# Substitutions in a nanobody against a putative zinc-finger protein

The target is a putative zinc-finger domain-containing protein from Actinomycetota.

Target sequence: MTSFADDPCAKCEELLQPFLDRELNDAERVEAEAHLSLCSYCRKRYRFEEHLRRFVRQAVVEEMAPELKARLAALRTPLF

Starting nanobody: QVQLQESGGGLVQAGGSLRLSCAASGTDFDLDSMGWYRQAPGKERELVAGITSGGITNYADSVKGRFTISRDNAKNTVYLQMNSLKPEDTAVYYCAVANPGPIFDEDDVDYWGQGTQVTVSS

Folding the sequences together gives this model.
């Protein structure tokens, strides 16, 4: 919808979650990375979100009640 | 555990060339940017070059035109080709990995290598 030519930062924000979810194709990823090279705000936004994701993944695994951990392991479902 | 193993440093005469390598392991690097910093004795560590997962490069002004960064995603390895070396390039060179996004500030770096010495004699 939004293009980098029309509103680069808005487009970069639209791409944040798909970028981190590895859902962007190569051209889209390169476009996002090019904007991150030019815009420190968007770069810090992406880094903050990824580090938050990492923190949440670690906190959920470490603080999960032992019973819940066992039930999830029995289902062989990957966390995050 | 992320591991960064640098190689390719050494002693070289001015005008010569070296190629540094840094092999990364221990996690998924498909969104990572990789790069090189250097630190001469008594000086602050400075960015030399970076390359994003998509191949976008950046260089310090002092090395632009002489150094070329590249990466081999199949080997999770970043390379720094250093041509036309000068005594001023003498430093310990550190591999750096950031996730995600290009490397501009030292604070962006998530993982550091141990460093490899490059010495350029006149």
């Amino acid at each position: 919808m939004t293009s980098f030519a029309d509103d680069p930062c808005a487009k970069c924000e639209e791409l944040l979650q798909p970028f981190l979810d590895r859902e962007l194709n190569d051209a889209e990823r390169v476009e996002a990375e090019a904007h991150l090279s030019l815009c420190s705000y968007c770069r810090k936004r992406y880094r903050f979100e990824e580090h938050l994701r990492r923190f949440v993944r670690q906190a959920v695994v470490e603080e999960m009640a032992p019973e819940l951990k066992a039930r999830l392991a029995a289902l062989r479902t990957p966390l995050f | 555990q992320v591991q960064l193993q640098e190689s390719g440093g050494g002693l070289v005469q001015a005008g010569g060339s070296l190629r540094l390598s840094c092999a990364a392991s221990g996690t998924d690097f498909d969104l990572d940017s990789m790069g090189w910093y250097r630190q001469a004795p008594g000086k602050e560590r400075e960015l030399v070059a970076g390359i994003t997962s998509g191949g976008i490069t950046n260089y310090a002004d002092s090395v632009k035109g002489r150094f070329t960064i590249s990466r081999d995603n199949a080997k999770n390895t970043v390379y720094l080709q250093m041509n036309s070396l000068k005594p001023e390039d003498t430093a310990v060179y550190y591999c750096a990995v950031a996730n995600p996004g290009p490397i501009f500030d030292e604070d962006d770096v998530d993982y550091w290598g141990q460093g490899t010495q490059v010495t350029v004699s006149s």

All structures and binding changes here are computed by a model that assesses predicted interfaces; none is measured.

## Candidate 1

What happens when the nanobody takes Leu31 to Ser in CDR1 and Val109 to Ile in CDR3?

Prediction: The modelled interaction gets weaker, so the starting design remains the parent sequence, the best so far. Leu31 rests against target Phe19, Leu20 and Arg22, while Val109 only grazes target Arg47. The candidate cannot be placed reliably, so lost hydrophobic packing is only a plausible cause.

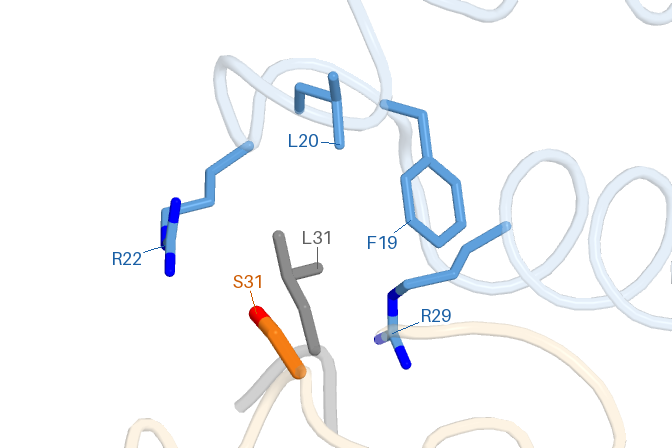
Leu31 to Ser, overlaid on the parent's pose near target Phe19, Leu20 and Arg22, with the old side chain gray, the new orange and target residues blue. The close-ups each come from a single predicted structure, whose polar contacts are dashed; the text counts only contacts that most of the models share.

## Candidate 2

How do Ser53 to Thr in CDR2 and Asp110 to Ser in CDR3 fare?

Prediction: This candidate is expected to be a weaker binder and is dropped. Ser53 hydrogen-bonds to target Glu33, and Asp110 makes a salt bridge with target Arg47 and a hydrogen bond to His51. The new pose is uncertain, but neutral serine cannot replace that salt bridge.

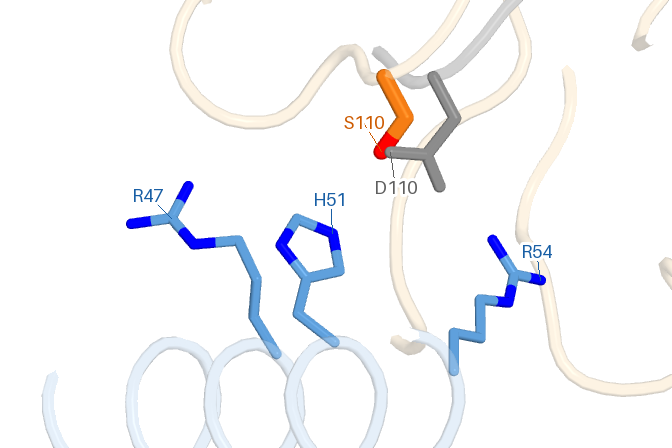
Asp110 to Ser, with target Arg47, His51 and Arg54.

## Candidate 3

What follows from Gly54 to Ser in CDR2 and Pro102 to Ser in CDR3?

Prediction: The modelled interaction gets stronger, and both substitutions enter the parent sequence. Ser54 keeps the backbone hydrogen bond to target Glu33 and adds one through its hydroxyl. Ser102 gives up proline's packing on target Leu36 and Ser37 and only brushes Arg43. The added bond may explain the gain, though neither substitution is tested alone.

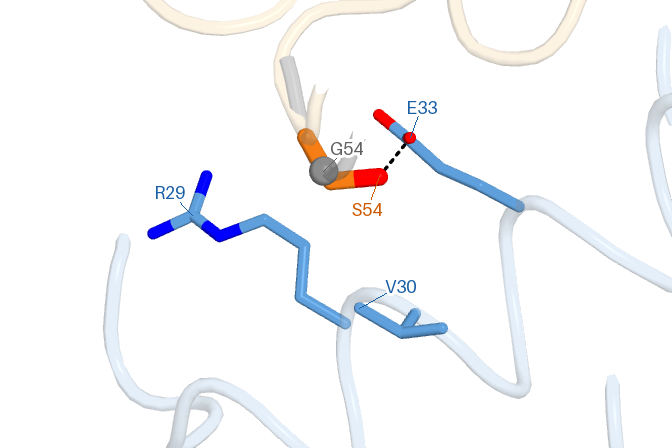
Gly54 to Ser, with target Arg29, Val30 and Glu33.

## Candidate 4

What does Thr27 to Glu in CDR1 do alone?

Prediction: A stronger binder is expected, and Glu27 is carried forward. Threonine has no lasting target contact, whereas glutamate lies against target Arg54 and forms salt bridges with it and Arg57. Its reach and negative charge probably suit this basic patch. Binder Asp28 also trades its salt bridges for a backbone hydrogen bond to target Arg54.

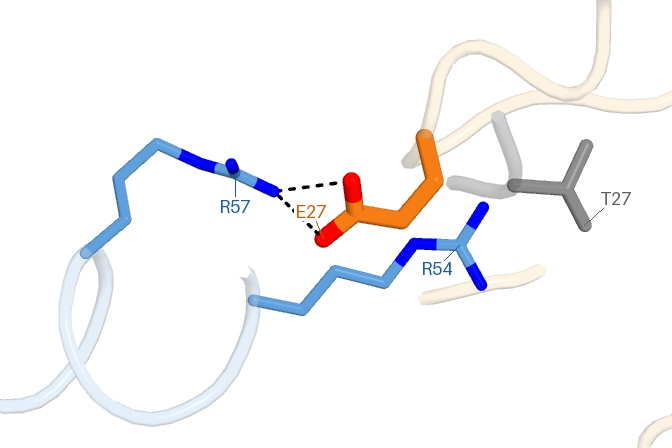
Thr27 to Glu, with target Arg54 and Arg57.

## Candidate 5

What comes of Leu31 to Phe in CDR1 with Asp108 to Gly in CDR3?

Prediction: The modelled interaction gets much weaker, and the parent sequence stands. Phe31 contacts target Arg22 and Arg29, abandoning the hydrophobic Phe19 and Leu20. Gly108 loses aspartate's salt bridge to target Arg43. Either loss could account for the drop.

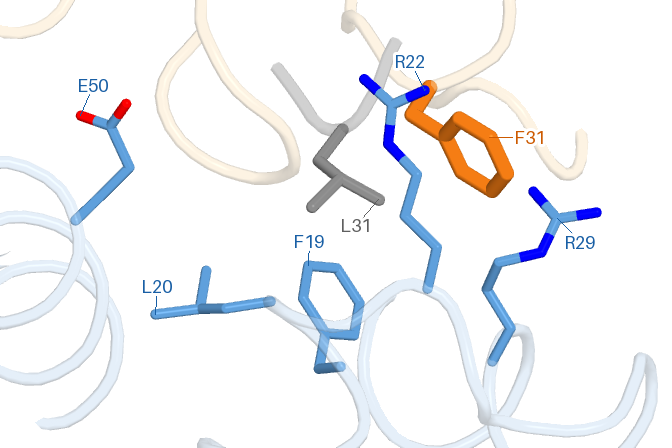
Leu31 to Phe, with target Phe19, Leu20, Arg22 and Arg29.

## Candidate 6

How does the design respond to Ser53 to His in CDR2 and Asn99 to Tyr in CDR3?

Prediction: It is expected to bind far more weakly, so neither is kept. His53 lies against target Arg29 without serine's hydrogen bond to it. Tyr99 adds packing on target Arg43 and a hydrogen bond to Arg47, but binder Glu27 loses its salt bridge to target Arg54. The bulkier rings may unsettle the wider interface.

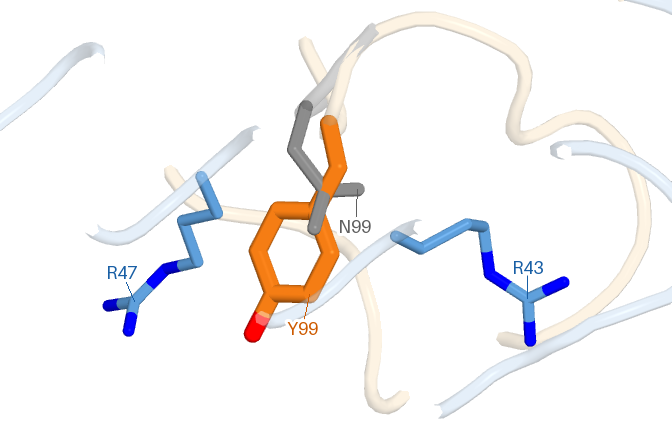
Asn99 to Tyr, with target Arg43 and Arg47.

## Candidate 7

What about Asn99 to Glu and Ile103 to Leu, both in CDR3?

Prediction: The modelled interaction strengthens, making this the new parent sequence. Where Asn99 simply rests on target Arg47, Glu99 packs and forms salt bridges with target Arg43, Lys44 and Arg47. Leu103 touches target Ser37 just as isoleucine does. Charge pairing is the likelier explanation, although the substitutions are not separated.

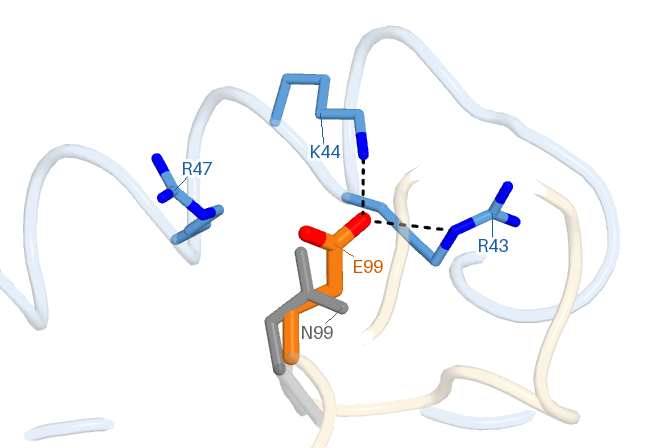
Asn99 to Glu, with target Arg43, Lys44 and Arg47.

## Candidate 8

What is the effect of Glu27 to Pro in CDR1 and Ser102 to Ala in CDR3?

Prediction: A much weaker binder is expected, and both are discarded. Pro27 has no stable target contact, forfeiting the salt bridges to target Arg54 and Arg57. That loss probably matters, but Ala102, which skims target Arg43 as serine does, may also contribute.

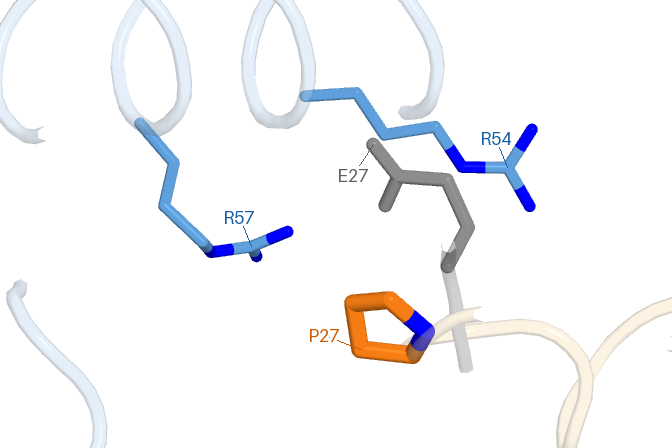
Glu27 to Pro, with target Arg54 and Arg57.

## Candidate 9

How do Phe29 to Leu in CDR1 and Leu103 to Phe in CDR3 compare with the parent sequence?

Prediction: The modelled interaction becomes far weaker, so the parent stays. Leu29 hardly reaches target Arg54, where phenylalanine packs, while Phe103 retains contact with target Ser37. An aromatic ring may suit the arginine better, or the larger residue 103 may fit poorly.

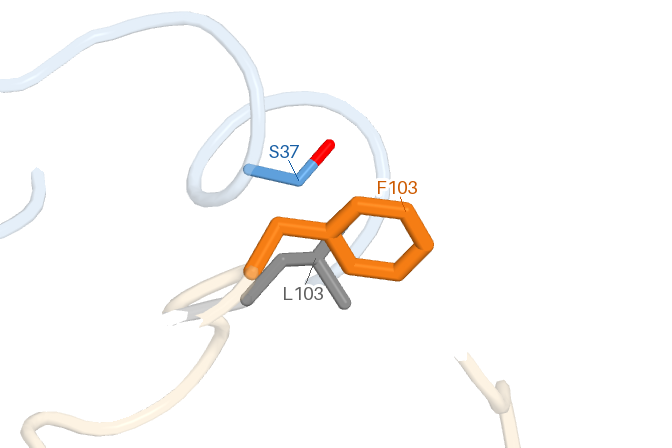
Leu103 to Phe, with target Ser37.

## Candidate 10

What results from Thr52 to Ile in CDR2 and Ser102 to Gly in CDR3?

Prediction: Expected binding is much weaker, and the pair is dropped. Isoleucine lacks the hydroxyl with which Thr52 can hydrogen-bond to target Glu33, and glycine may loosen CDR3. No dependable pose emerges, so both explanations are tentative.

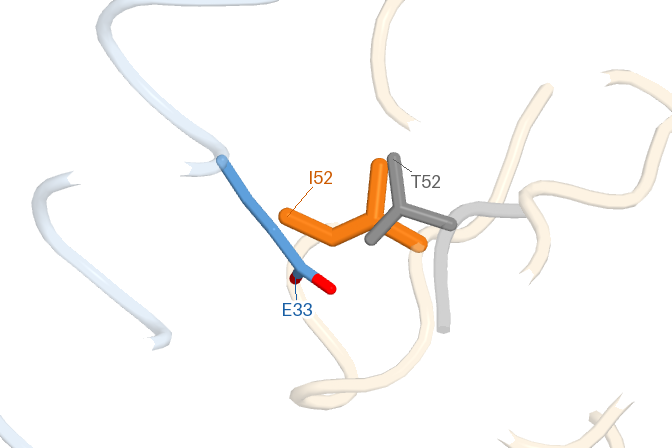
Thr52 to Ile, with target Glu33.

## Candidate 11

What happens with Asp28 to Glu in CDR1 and Gly101 to Tyr in CDR3?

Prediction: The modelled interaction weakens sharply, and neither is retained. Glu28 preserves the backbone hydrogen bond to target Arg54. Tyr101 meets target Phe19, Glu33 and Leu36, but glycine's backbone bond with target Ser37 disappears, as does binder Ser53's with target Glu33. The added packing seems a poor exchange.

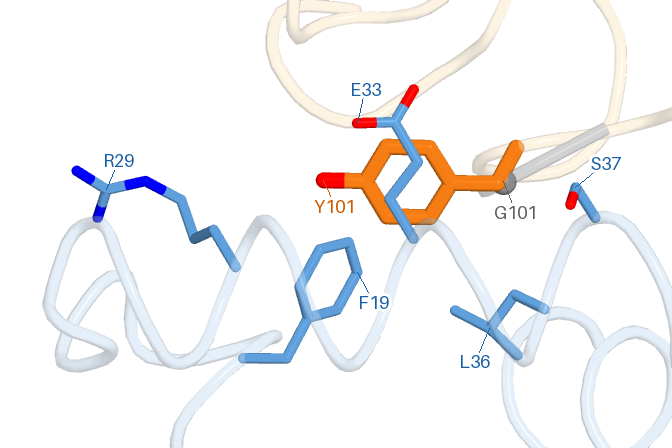
Gly101 to Tyr, with target Phe19, Glu33, Leu36 and Ser37.

## Candidate 12

Where do Leu31 to Gly in CDR1 and Asp110 to Phe in CDR3 lead?

Prediction: The candidate is expected to be a weaker binder and is set aside. Gly31 keeps only a faint contact with target Phe19. Phe110 leans on target Arg47 but loses the salt bridge and the hydrogen bond to His51. Both substitutions plausibly remove useful chemistry.

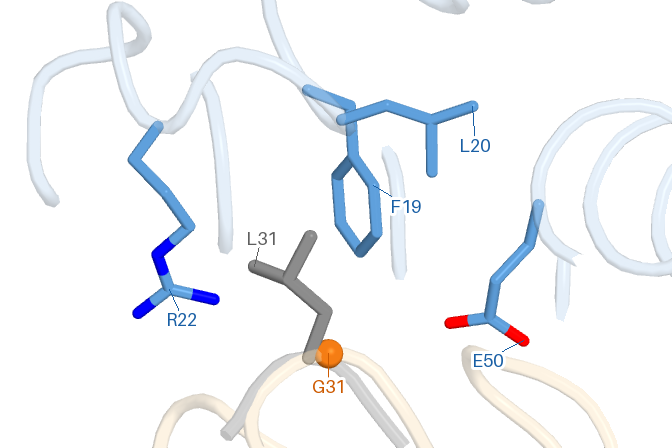
Leu31 to Gly, with target Phe19, Leu20 and Arg22.

## Candidate 13

What does Ser102 to Gly in CDR3 do by itself?

Prediction: The modelled interaction gets much weaker, so Ser102 stays. Either residue only grazes target Arg43, and the contacts do not explain the result. Greater loop flexibility is one possibility.

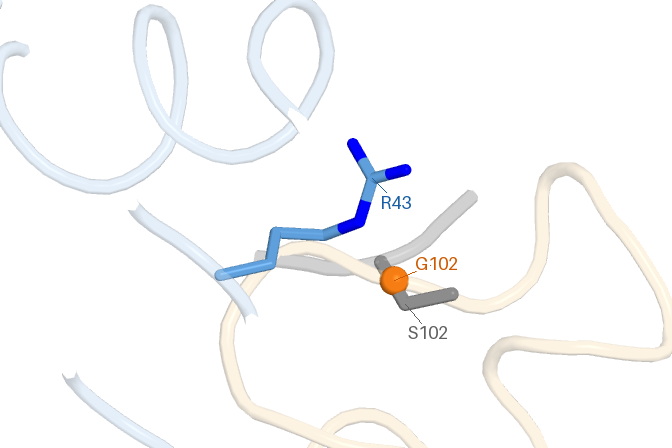
Ser102 to Gly, with target Arg43.

## Candidate 14

How do Asp30 to Gln in CDR1 and Asp105 to Ala in CDR3 affect the design?

Prediction: The modelled interaction is essentially unchanged, and the parent sequence is kept. Gln30 replaces a salt bridge to target Arg22 with a hydrogen bond, and Ala105 loses the bridge to target Arg43. Binder Asp28 now pairs with target Arg22, which may compensate in part.

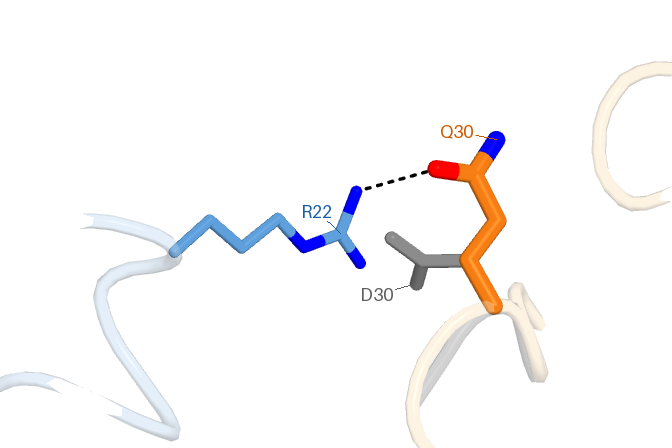
Asp30 to Gln, with target Arg22.

## Candidate 15

What follows from the reversal Glu27 to Thr in CDR1?

Prediction: A weaker binder is expected, so Glu27 remains. Thr27 scarcely contacts target Arg54, and the salt bridges to it and Arg57 vanish. Binder Phe29 also loses its packing on target Arg54, suggesting that glutamate helps position its neighbors.

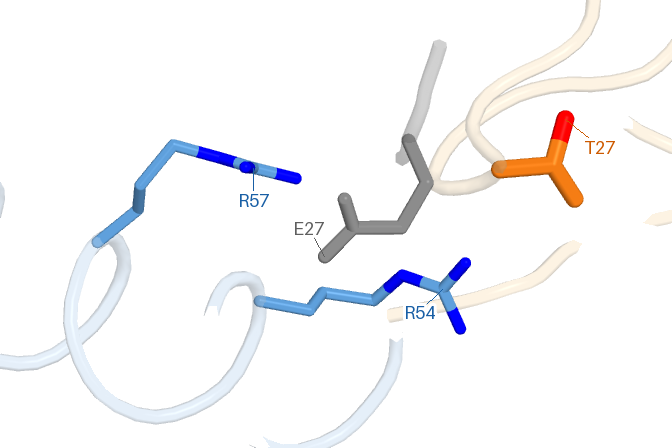
Glu27 to Thr, with target Arg54 and Arg57.

## Candidate 16

What comes of Asp107 to Met and Asp110 to Val, both in CDR3?

Prediction: The modelled interaction gets far weaker, and both are dropped. Residue 107 makes only marginal contact with target Lys44 either way. Val110 touches target Arg47 but cannot reproduce aspartate's salt bridge or its hydrogen bond to His51, making it the likelier cause.

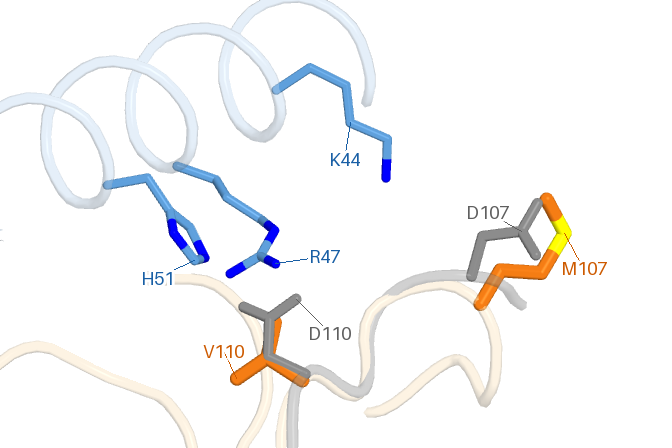
Asp110 to Val and Asp107 to Met, with target Lys44, Arg47 and His51.

## Candidate 17

How does Pro100 to Leu in CDR3 fare?

Prediction: This is expected to be a much weaker binder, so proline stays. Pro100 sits against target Phe19 and Glu50, while the leucine candidate has no reliable placement. Proline's compact, rigid ring may hold the loop in a suitable shape.

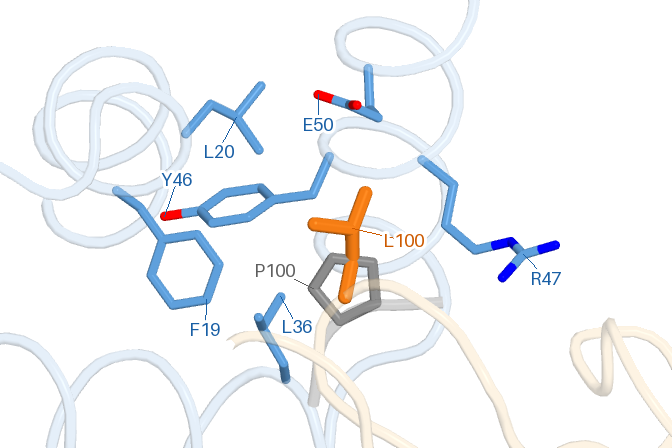
Pro100 to Leu, with target Phe19, Tyr46, Arg47 and Glu50.

## Candidate 18

What is the effect of Leu31 to Val in CDR1?

Prediction: The modelled interaction gets weaker, and leucine is retained. Val31 still contacts target Phe19 and Arg22 but misses Leu20. Hydrophobicity alone seems insufficient without leucine's reach and shape.

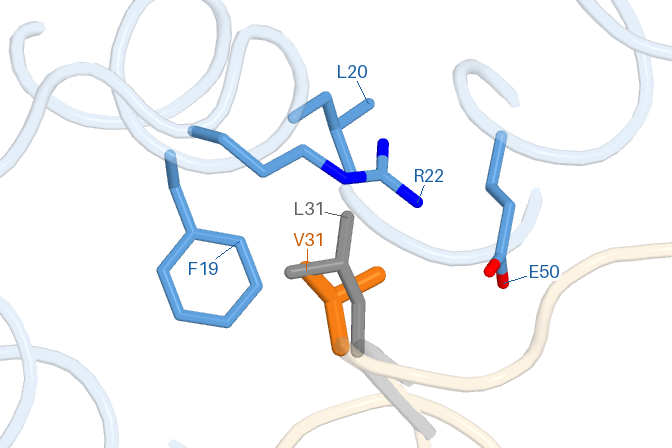
Leu31 to Val, with target Phe19, Leu20 and Arg22.

## What the predictions favor

Candidate 7 is the best overall and is expected to be a much stronger binder than the start, with a confidently predicted interface. It carries Thr27 to Glu, Gly54 to Ser, Asn99 to Glu, Pro102 to Ser and Ile103 to Leu.

Final nanobody: QVQLQESGGGLVQAGGSLRLSCAASGEDFDLDSMGWYRQAPGKERELVAGITSSGITNYADSVKGRFTISRDNAKNTVYLQMNSLKPEDTAVYYCAVAEPGSLFDEDDVDYWGQGTQVTVSS

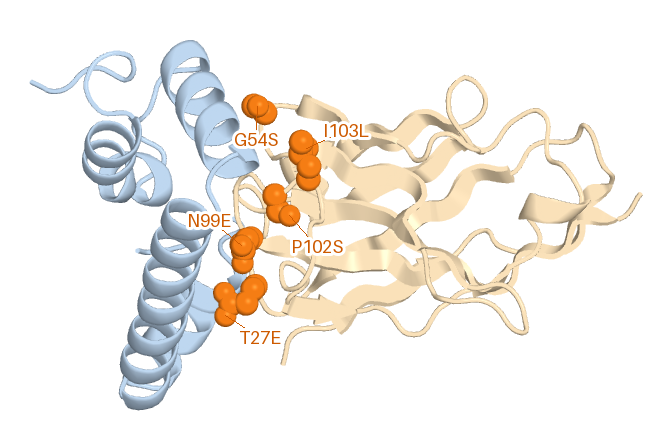
The final complex, with the target pale blue, the binder pale orange and side chains that differ from the start as orange spheres.

The predictions favor acidic side chains facing the target's basic helical surface. Binder Glu27 pairs with target Arg54 and Arg57, binder Glu99 with target Arg43, Lys44 and Arg47, and binder Asp110 with target Arg47 and His51. Of these, only Glu27 is tested in isolation. Not every salt bridge appears essential, since binder Asp30 and Asp105 can be replaced together with little predicted change.

Elsewhere, the model favors small hydroxyl-bearing residues at binder positions 52 to 54 around target Glu33, and leucine at binder position 31 against target Phe19 and Leu20. In CDR3 it prefers Pro100, Gly101 and Ser102, possibly for the loop shape they support.

The predictions argue against shrinking binder Leu31, replacing Pro100 with leucine or putting glycine at 102. With less certainty, because the substitutions come in pairs, they also discourage losing the ring of Phe29, neutralizing Asp110, or introducing bulky rings at binder positions 31, 53, 99, 101 and 103.